Scientist: The target is the Cyclic-phosphate processing Receiver domain-containing protein, or possibly one domain of it: MIIWLDDLRDPKDYGYPDALWFKTSQKFMDFLDNRSKFYRYVTEWHFDNDLGEGSEMEGYDCLLALEEKLVYGKLPVHDAKLYVHTSNPSAAQKFMLAKESFLKYRITILRNNY

The starting binder is an antibody Fv: VH: QVQLQESGPGLVKPSETLSLTCTVSGFTFSFLRYHWVRQAPGKGLEWLGVIIGTFRRYYNTPFTSRLTISVDTSKNQFSLKLSSVTAADTAVYYCARSKGAGIAHWGQGTLVTVSS VL: EIVLTQSPDFQSVTPKEKVTITCRASQSIGTDLHWYQQKPDQSPKLLIKHASTLQSGIPSRFSGSGSGTDFTLTINSLEAEDAATYYCQQTFSELNTFGQGTKLEIK

Computed backbone of the complex, before any changes:
Amino acid sequence: MIIWLDDLRDPKDYGYPDALWFKTSQKFMDFLDNRSKFYRYVTEWHFDNDLGEGSEMEGYDCLLALEEKLVYGKLPVHDAKLYVHTSNPSAAQKFMLAKESFLKYRITILRNNY
Amino acid sequence: QVQLQESGPGLVKPSETLSLTCTVSGFTFSFLRYHWVRQAPGKGLEWLGVIIGTFRRYYNTPFTSRLTISVDTSKNQFSLKLSSVTAADTAVYYCARSKGAGIAHWGQGTLVTVSS
Amino acid sequence: EIVLTQSPDFQSVTPKEKVTITCRASQSIGTDLHWYQQKPDQSPKLLIKHASTLQSGIPSRFSGSGSGTDFTLTINSLEAEDAATYYCQQTFSELNTFGQGTKLEIK
């Protein structure tokens, strides 16, 4: 299962036609809060930071919420990659600071500049 | 619909611990940022710190050794403890809530006076 | 620490005139700057988020602009109720900071 959090980039155009596409932070958070039993099937997470005016939070805030689920054991440990799509250098830097924390849960954060 | 209300003693003696609680009504279970901000009489706003979610804390540098922010989700509350206070800590204390940008929800503020 | 320096500290302005207030950051903060209005004995009120996005319920005479280090709050056609102190805030760092404030008086 591939998770795609991005308001503008269509995952089909990037070779991920079967990705779950979340265009807003609110829909992503609903998935996190209500779909915990499916998380062990996630192999890739794709995060942009700027989610547009329709979102209450940025992609980085969604990353912190995902980390909280992992810390409290509300999300099973799963082998996955987390790709950071943002072109914003400061946002990308914030995501990369979380790399060591996510490695504890077998999630490798990688920068992927589109 | 979201309302924040500070509570706690209005007078604290020097060297003691200032302790405040913020009660949040209309609270959602979404991942949020909870701030403490203070304002000395006649002065500007001073950001003290934030708790993000339930455990991630960032404190303004001068306060890192004295400040503790915590949250109790079962009571819809978050709190401030500031140890070893002096007269310089006399201020109006605001609790506040933000999502990802800008602080849209503020408490009414509570004056705390540090005096012998 | 990211320092925000506002200018001017104080301004007295005639009603219906255009007012500009500036905020300068000690380093680039992208657009992670927000503007607040505070009237005497009241809590701060969010006006502008992300440098230029008007908060819901704020009159359209308020606008914001800028990115990087230089930011401007503009009040087009000032009204008497706009007498207040204005603050900028950065959220580029999780260690937030406020500017020192700009007091605006009408006359």

How does it sit?

Colleague: VH lies against the target's helical stretch from D61 to Y72 and the preceding loop, while VL reaches target S90. Numbering is sequential along each chain; binder residues carry VH or VL, and the rest are the target's. Structures and outcomes alike are computed rather than measured, with each effect judged by comparing predicted interfaces.

Scientist: VH F31 rests against M57, L64, A65 and E68. What does VH F31->L do?

Colleague: It ranks far worse than the start, and no reliable pose emerges. Leucine may be too small to span that patch.

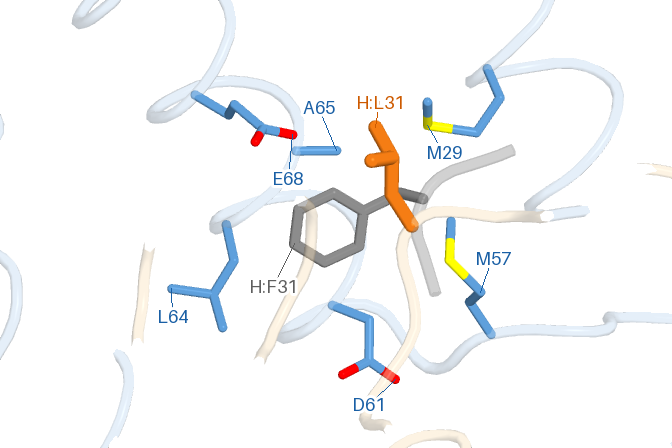
VH F31->L near target M57, L64, A65 and E68, with the old side chain gray, the new one orange and target residues blue. These views use one predicted model apiece and draw its polar contacts as dashes; the text goes by what most predictions agree on, which may be fewer bonds.

Scientist: And VH F55->E? That ring lies against E68, V71 and Y72.

Colleague: This mutant ranks far worse and cannot be placed with confidence. A carboxylate probably loses the nonpolar packing and repels E68.

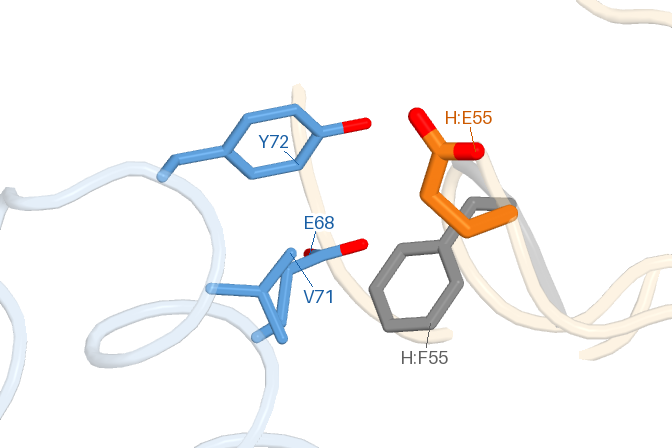
VH F55->E laid onto the earlier pose, beside target E68, V71 and Y72.

Scientist: Take VH G53->A/R56->P/K99->E. VH G53 grazes E68, VH R56 touches L64 and pairs with E67, and VH K99 forms a salt bridge to E56.

Colleague: Together they rank far worse, leaving the pose uncertain. Giving up positive charges facing an acidic surface is a plausible cause, but no single change can be blamed.

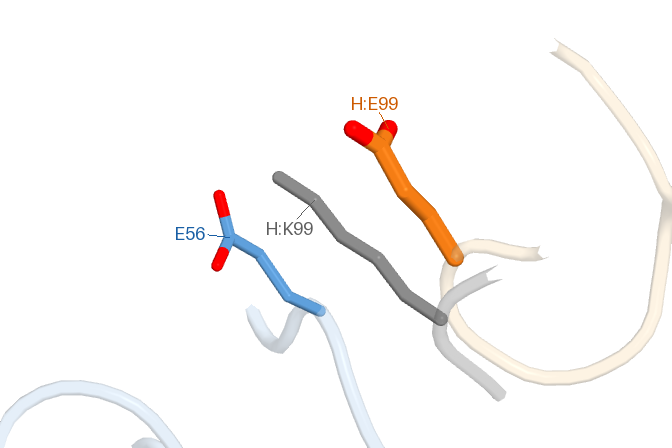
VH K99->E laid onto the earlier pose, beside target E56.

Scientist: What about VH G100->H, where glycine just brushes E56 and D61?

Colleague: The ranking is far worse, with no dependable pose. There may be no room for a ring so near the target's loop.

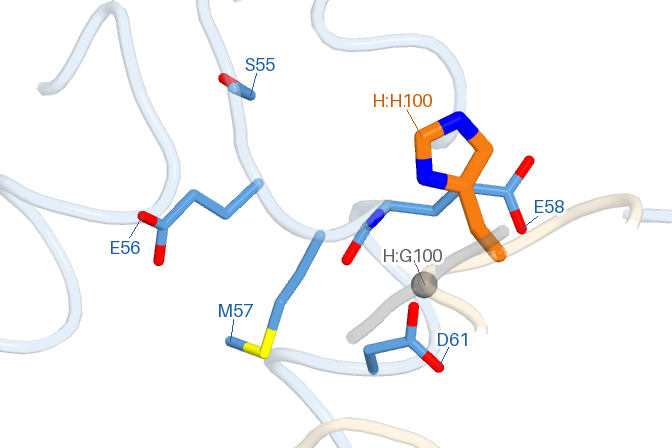
VH G100->H with target S55, E56, M57, E58 and D61.

Scientist: Suppose the glycine skimming E68 changes alone, as VH G53->L.

Colleague: That ranks far worse too. Its placement is unresolved, so crowding or a distorted antibody loop is only a guess.

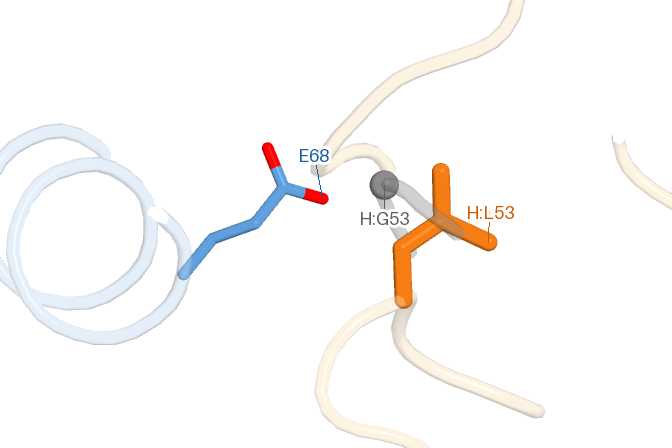
VH G53->L beside target E68.

Scientist: How does VH F31->V fare in place of the ring on M57, L64, A65 and E68?

Colleague: Far worse, without a trustworthy pose. Valine is nonpolar but presumably lacks the reach.

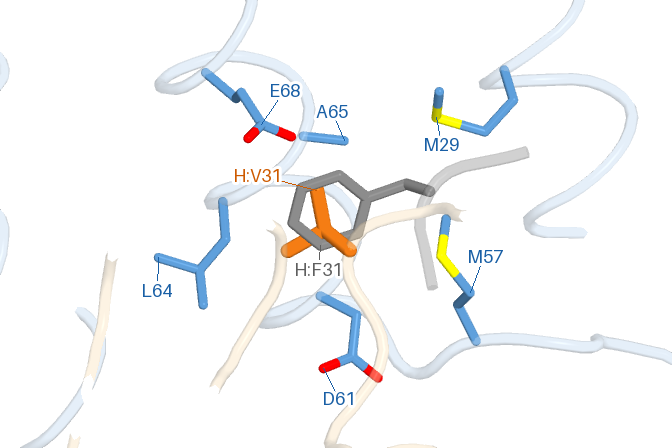
VH F31->V among target M57, L64, A65 and E68.

Scientist: And VH F31->Y, on that same patch?

Colleague: It also ranks far worse, so the start remains the current lead. No clear pose appears; perhaps the hydroxyl fits poorly on this largely nonpolar surface.

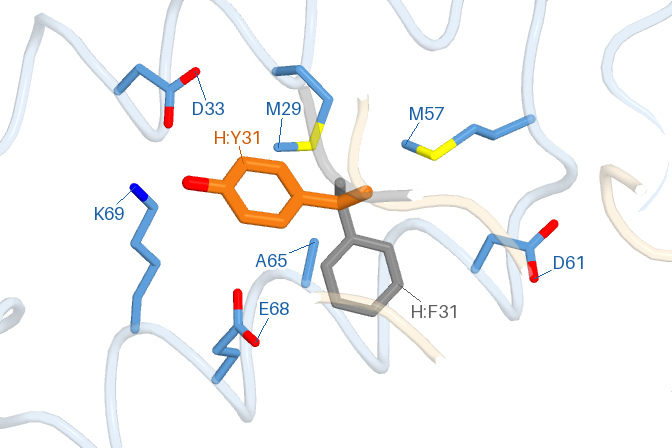
VH F31->Y near target M29, M57, A65 and E68.

Scientist: VL G30 has no lasting contact with the target. What happens with VL G30->Y?

Colleague: This one ranks better and becomes the current lead. The tyrosine settles against P89 and S90. Aromatic rings pack well on proline, so it likely extends the interface onto that second helical patch.

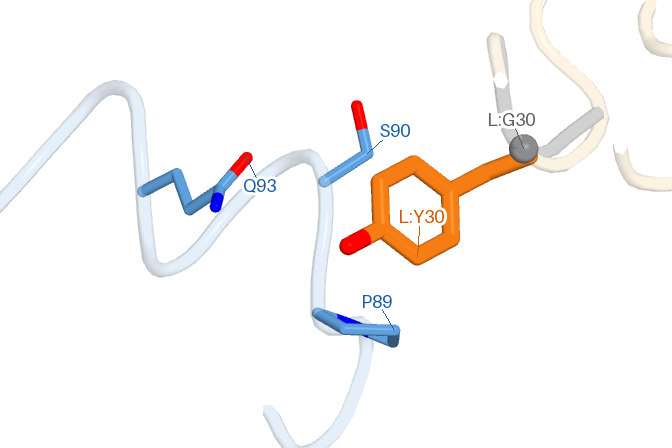
VL G30->Y by target P89, S90 and Q93, with the old binder laid onto the new pose.

Scientist: From there, what does VH F55->I do where the ring meets E68, V71 and Y72?

Colleague: It ranks worse than the current lead. Isoleucine covers the same residues and adds a backbone hydrogen bond with E68, but VH R56 loses its hydrogen bond to the L64 backbone. The contacts don't clearly explain the drop.

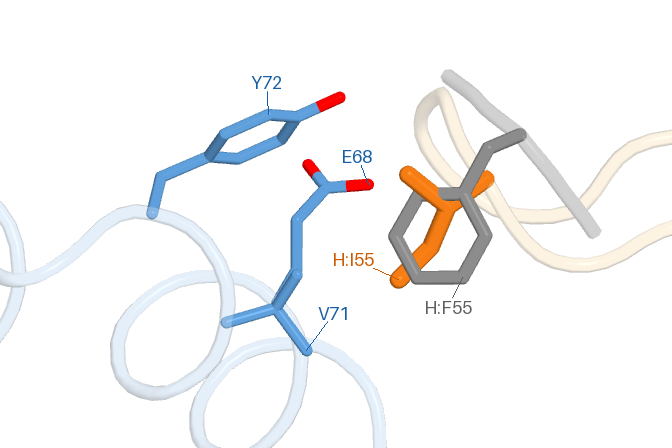
VH F55->I against target E68, V71 and Y72.

Scientist: In the current lead, VH F31 touches L64, A65 and E68. How is VH F31->Y in this setting?

Colleague: The mutant ranks worse. Tyrosine hydrogen-bonds to E68 and contacts M29, M57, A65 and E68, but leaves L64. The polar bond seemingly fails to repay that lost hydrophobic contact.

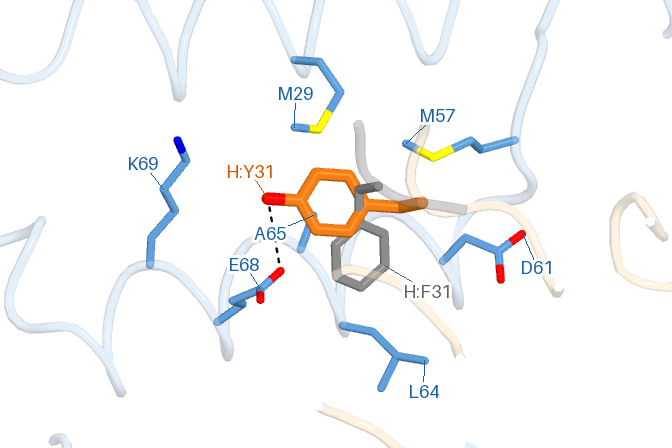
VH F31->Y among target M29, M57, L64, A65 and E68.

Scientist: Consider VH L32->G/F55->I/S98->N. Of the old residues, only VH F55 has steady contacts, with E68, V71 and Y72.

Colleague: The combination ranks far better, and all three changes enter the current lead. VH I55 keeps that packing and adds a backbone hydrogen bond with E68, while VH G32 grazes M57 and VH N98 grazes E56. VH G100 gains a backbone-to-backbone hydrogen bond with E56. Lost are VH T54's packing on E68 and the bonds from VH R56 and VH K99 to the backbones of L64 and S55, respectively. Since the isoleucine alone ranks worse, the gain seems to need one or both companions, perhaps to reseat the loops.

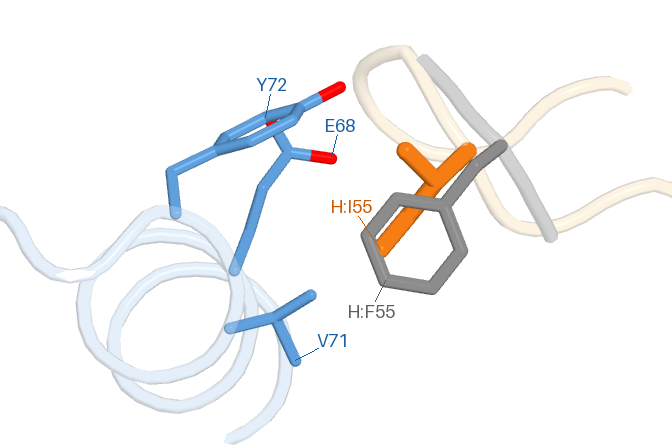
VH F55->I beside target E68, V71 and Y72.

Scientist: What about VH N98->S with VL I29->V/Y30->G? VH N98 brushes E56, VL I29 has no stable contact, and VL Y30 lies on P89 and S90 and now hydrogen-bonds to Q93.

Colleague: That set ranks worse. None of the new residues holds a contact. The hydrogen bonds from VH G100 to E56 and VL D32 to S90 disappear, although VH K99 gains a salt bridge with E56 and packing on M57. Losing the tyrosine probably contributes, given its earlier benefit alone, but the shares can't be separated.

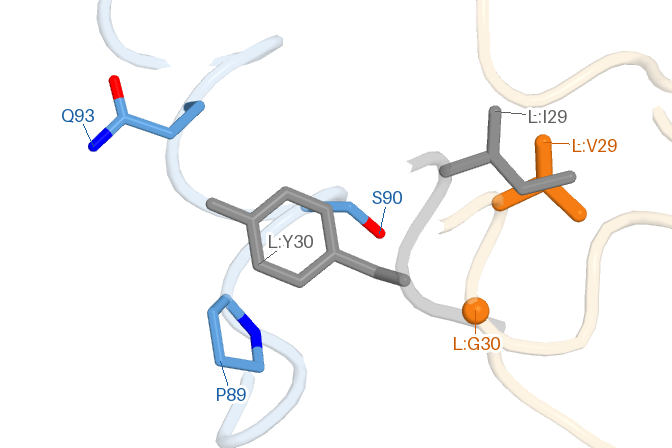
VL I29->V/Y30->G near target P89, S90 and Q93.

Scientist: Next is VH G32->I/K99->Y with VL F92->E. The old residues skim M57, rest on E56 and rest on S90, respectively.

Colleague: It ranks far worse, and no credible pose forms. Added bulk, the lost positive charge or a new acid facing an acid-rich target could each be responsible.

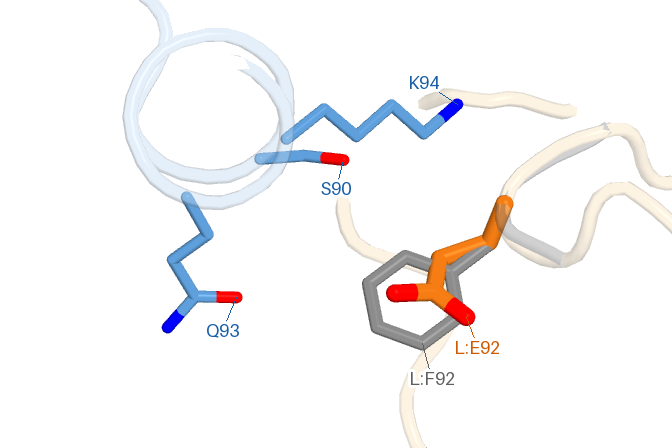
VL F92->E laid onto the earlier pose, near target S90, Q93 and K94.

Scientist: VH G102 makes no consistent target contact. What comes of VH G102->A?

Colleague: A better ranking, so alanine joins the current lead. It makes no steady contact either. VH K99 gains a hydrogen bond to the E53 backbone, while VH I55 loses its backbone bond with E68 and VL H50 its hydrogen bond to E58. The effect looks indirect, possibly because alanine stiffens the loop.

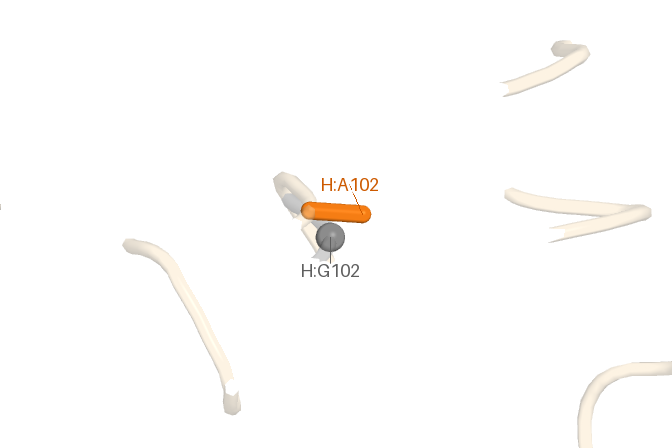
VH G102->A, with no target residue close enough to draw.

Scientist: And VH F31->Q, with the ring now on M57, L64, A65 and E68?

Colleague: Glutamine ranks far worse. It packs against only M29 and M57. VH F27 picks up E56 and VH I55 regains its backbone bond with E68, but these apparently can't replace a nonpolar ring on the helix.

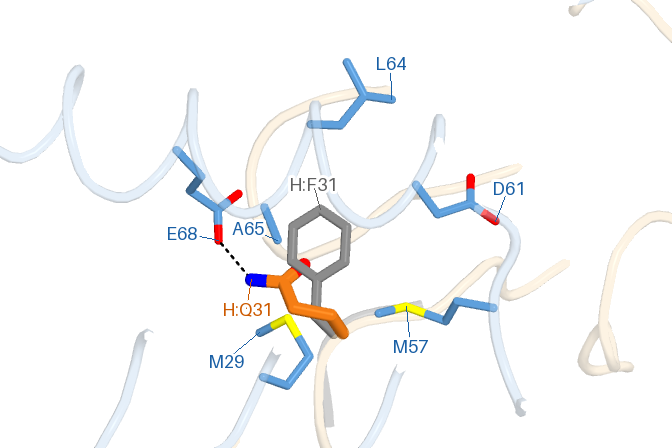
VH F31->Q among target M29, M57, L64, A65 and E68.

Scientist: VH G53 still only grazes E68. What does VH G53->P give?

Colleague: A mutant that ranks far worse. Proline finds no steady contact, and VH F31 trades L64, A65 and E68 for M29, while VH F27 reaches E56 and VH I55 reaches L64. Proline's restricted backbone may reshape the loop and dislodge the neighboring ring.

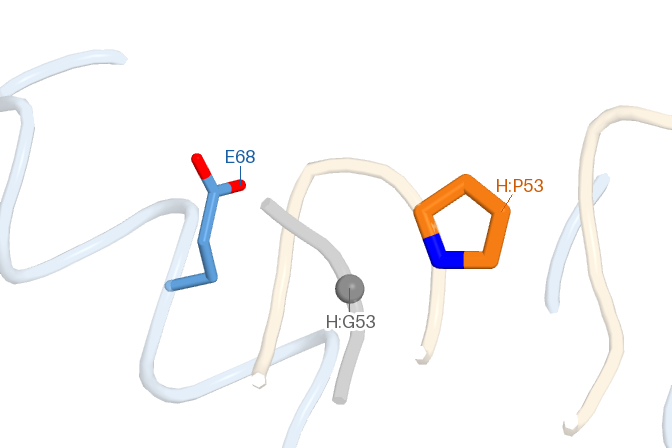
VH G53->P beside target E68.

Scientist: How about VH G53->L in the current lead, replacing that same light touch on E68?

Colleague: This ranks worse. Leucine lies against L64 and A65, but VH F31 loses L64 and E68, and VH T54 loses its hydrogen bond to Y72. The new side chain appears to compete with VH F31 for the same surface.

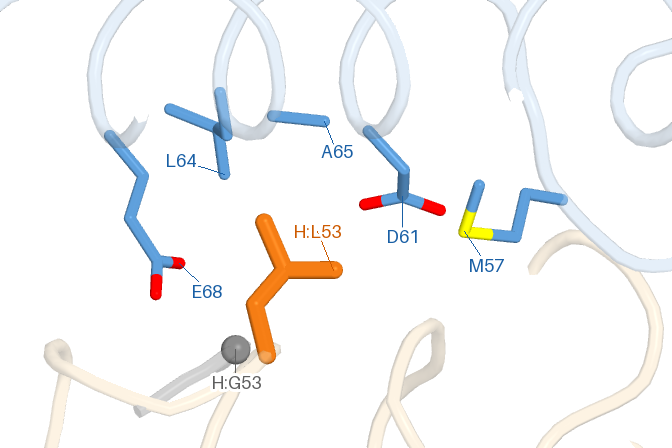
VH G53->L near target L64, A65 and E68.

Scientist: Take VH F31->Y/T54->N/I55->R. VH F31 covers M57, L64, A65 and E68, VH T54 hydrogen-bonds to E68 and Y72, and VH I55 rests on E68, V71 and Y72.

Colleague: Against the current lead, it ranks far worse. Tyrosine contacts M29, M57 and A65, asparagine scarcely reaches E68, and arginine keeps E68 and Y72 but misses V71. Lost hydrogen bonds and nonpolar packing probably both matter, though no change is isolated.

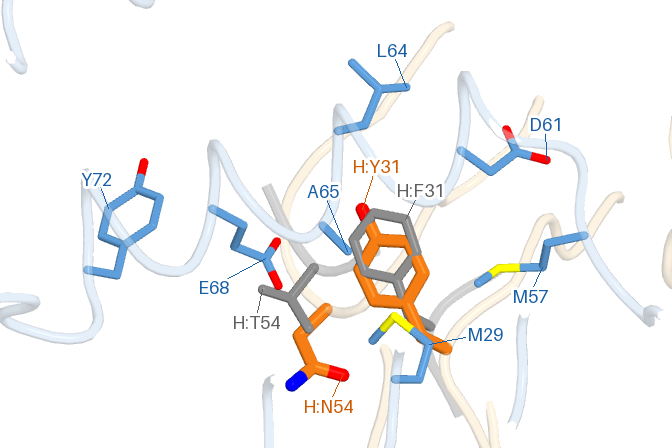
VH F31->Y/T54->N with target M29, M57, L64, A65, E68 and Y72.

Scientist: Which design is best overall?

Colleague: The one carrying VH L32->G/F55->I/S98->N/G102->A and VL G30->Y. It ranks far better than the start, and its interface is predicted with confidence: VH: QVQLQESGPGLVKPSETLSLTCTVSGFTFSFGRYHWVRQAPGKGLEWLGVIIGTIRRYYNTPFTSRLTISVDTSKNQFSLKLSSVTAADTAVYYCARNKGAAIAHWGQGTLVTVSS VL: EIVLTQSPDFQSVTPKEKVTITCRASQSIYTDLHWYQQKPDQSPKLLIKHASTLQSGIPSRFSGSGSGTDFTLTINSLEAEDAATYYCQQTFSELNTFGQGTKLEIK

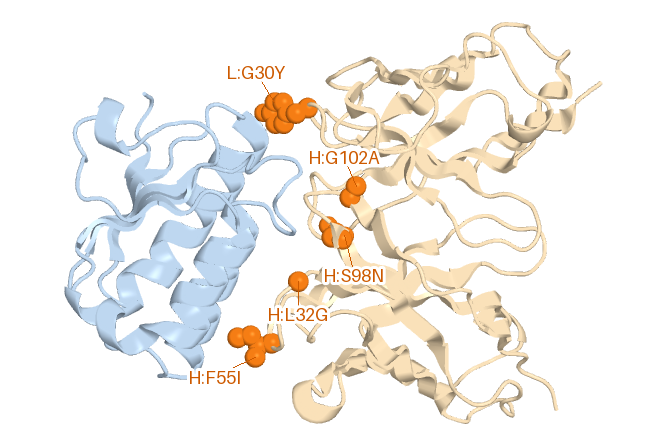
The whole final complex, with the target pale blue, the binder pale orange and side chains that differ from the start as orange spheres.

Scientist: So what does this target want from a binder?

Colleague: Along the main helix, the predictions favor nonpolar packing: phenylalanine at VH 31 across M57, L64, A65 and E68, VH I52 on L64, and a hydrophobic side chain at VH 55 against V71 and Y72. Isoleucine there ranks better only alongside VH G32 and VH N98. Next to it, VH T54 supplies hydrogen bonds to E68 and Y72.

Around that core, the favored design meets acids with positive charges, pairing VH R33 with D61, VH R56 with E67, VH R97 and VH K99 with E56, and VL K49 with E53, though none of these pairs is tested alone. On the second helical patch, the predictions favor tyrosine at VL 30 over P89 and S90, with VL D32 and VL F92 also meeting S90.

In the loops, they prefer glycine at VH 53 and VH 100, where space seems tight, and alanine at VH 102. They argue against smaller or more polar replacements for VH F31, an acid at VH 55, and new contacts that come at the cost of pushing VH F31 off L64.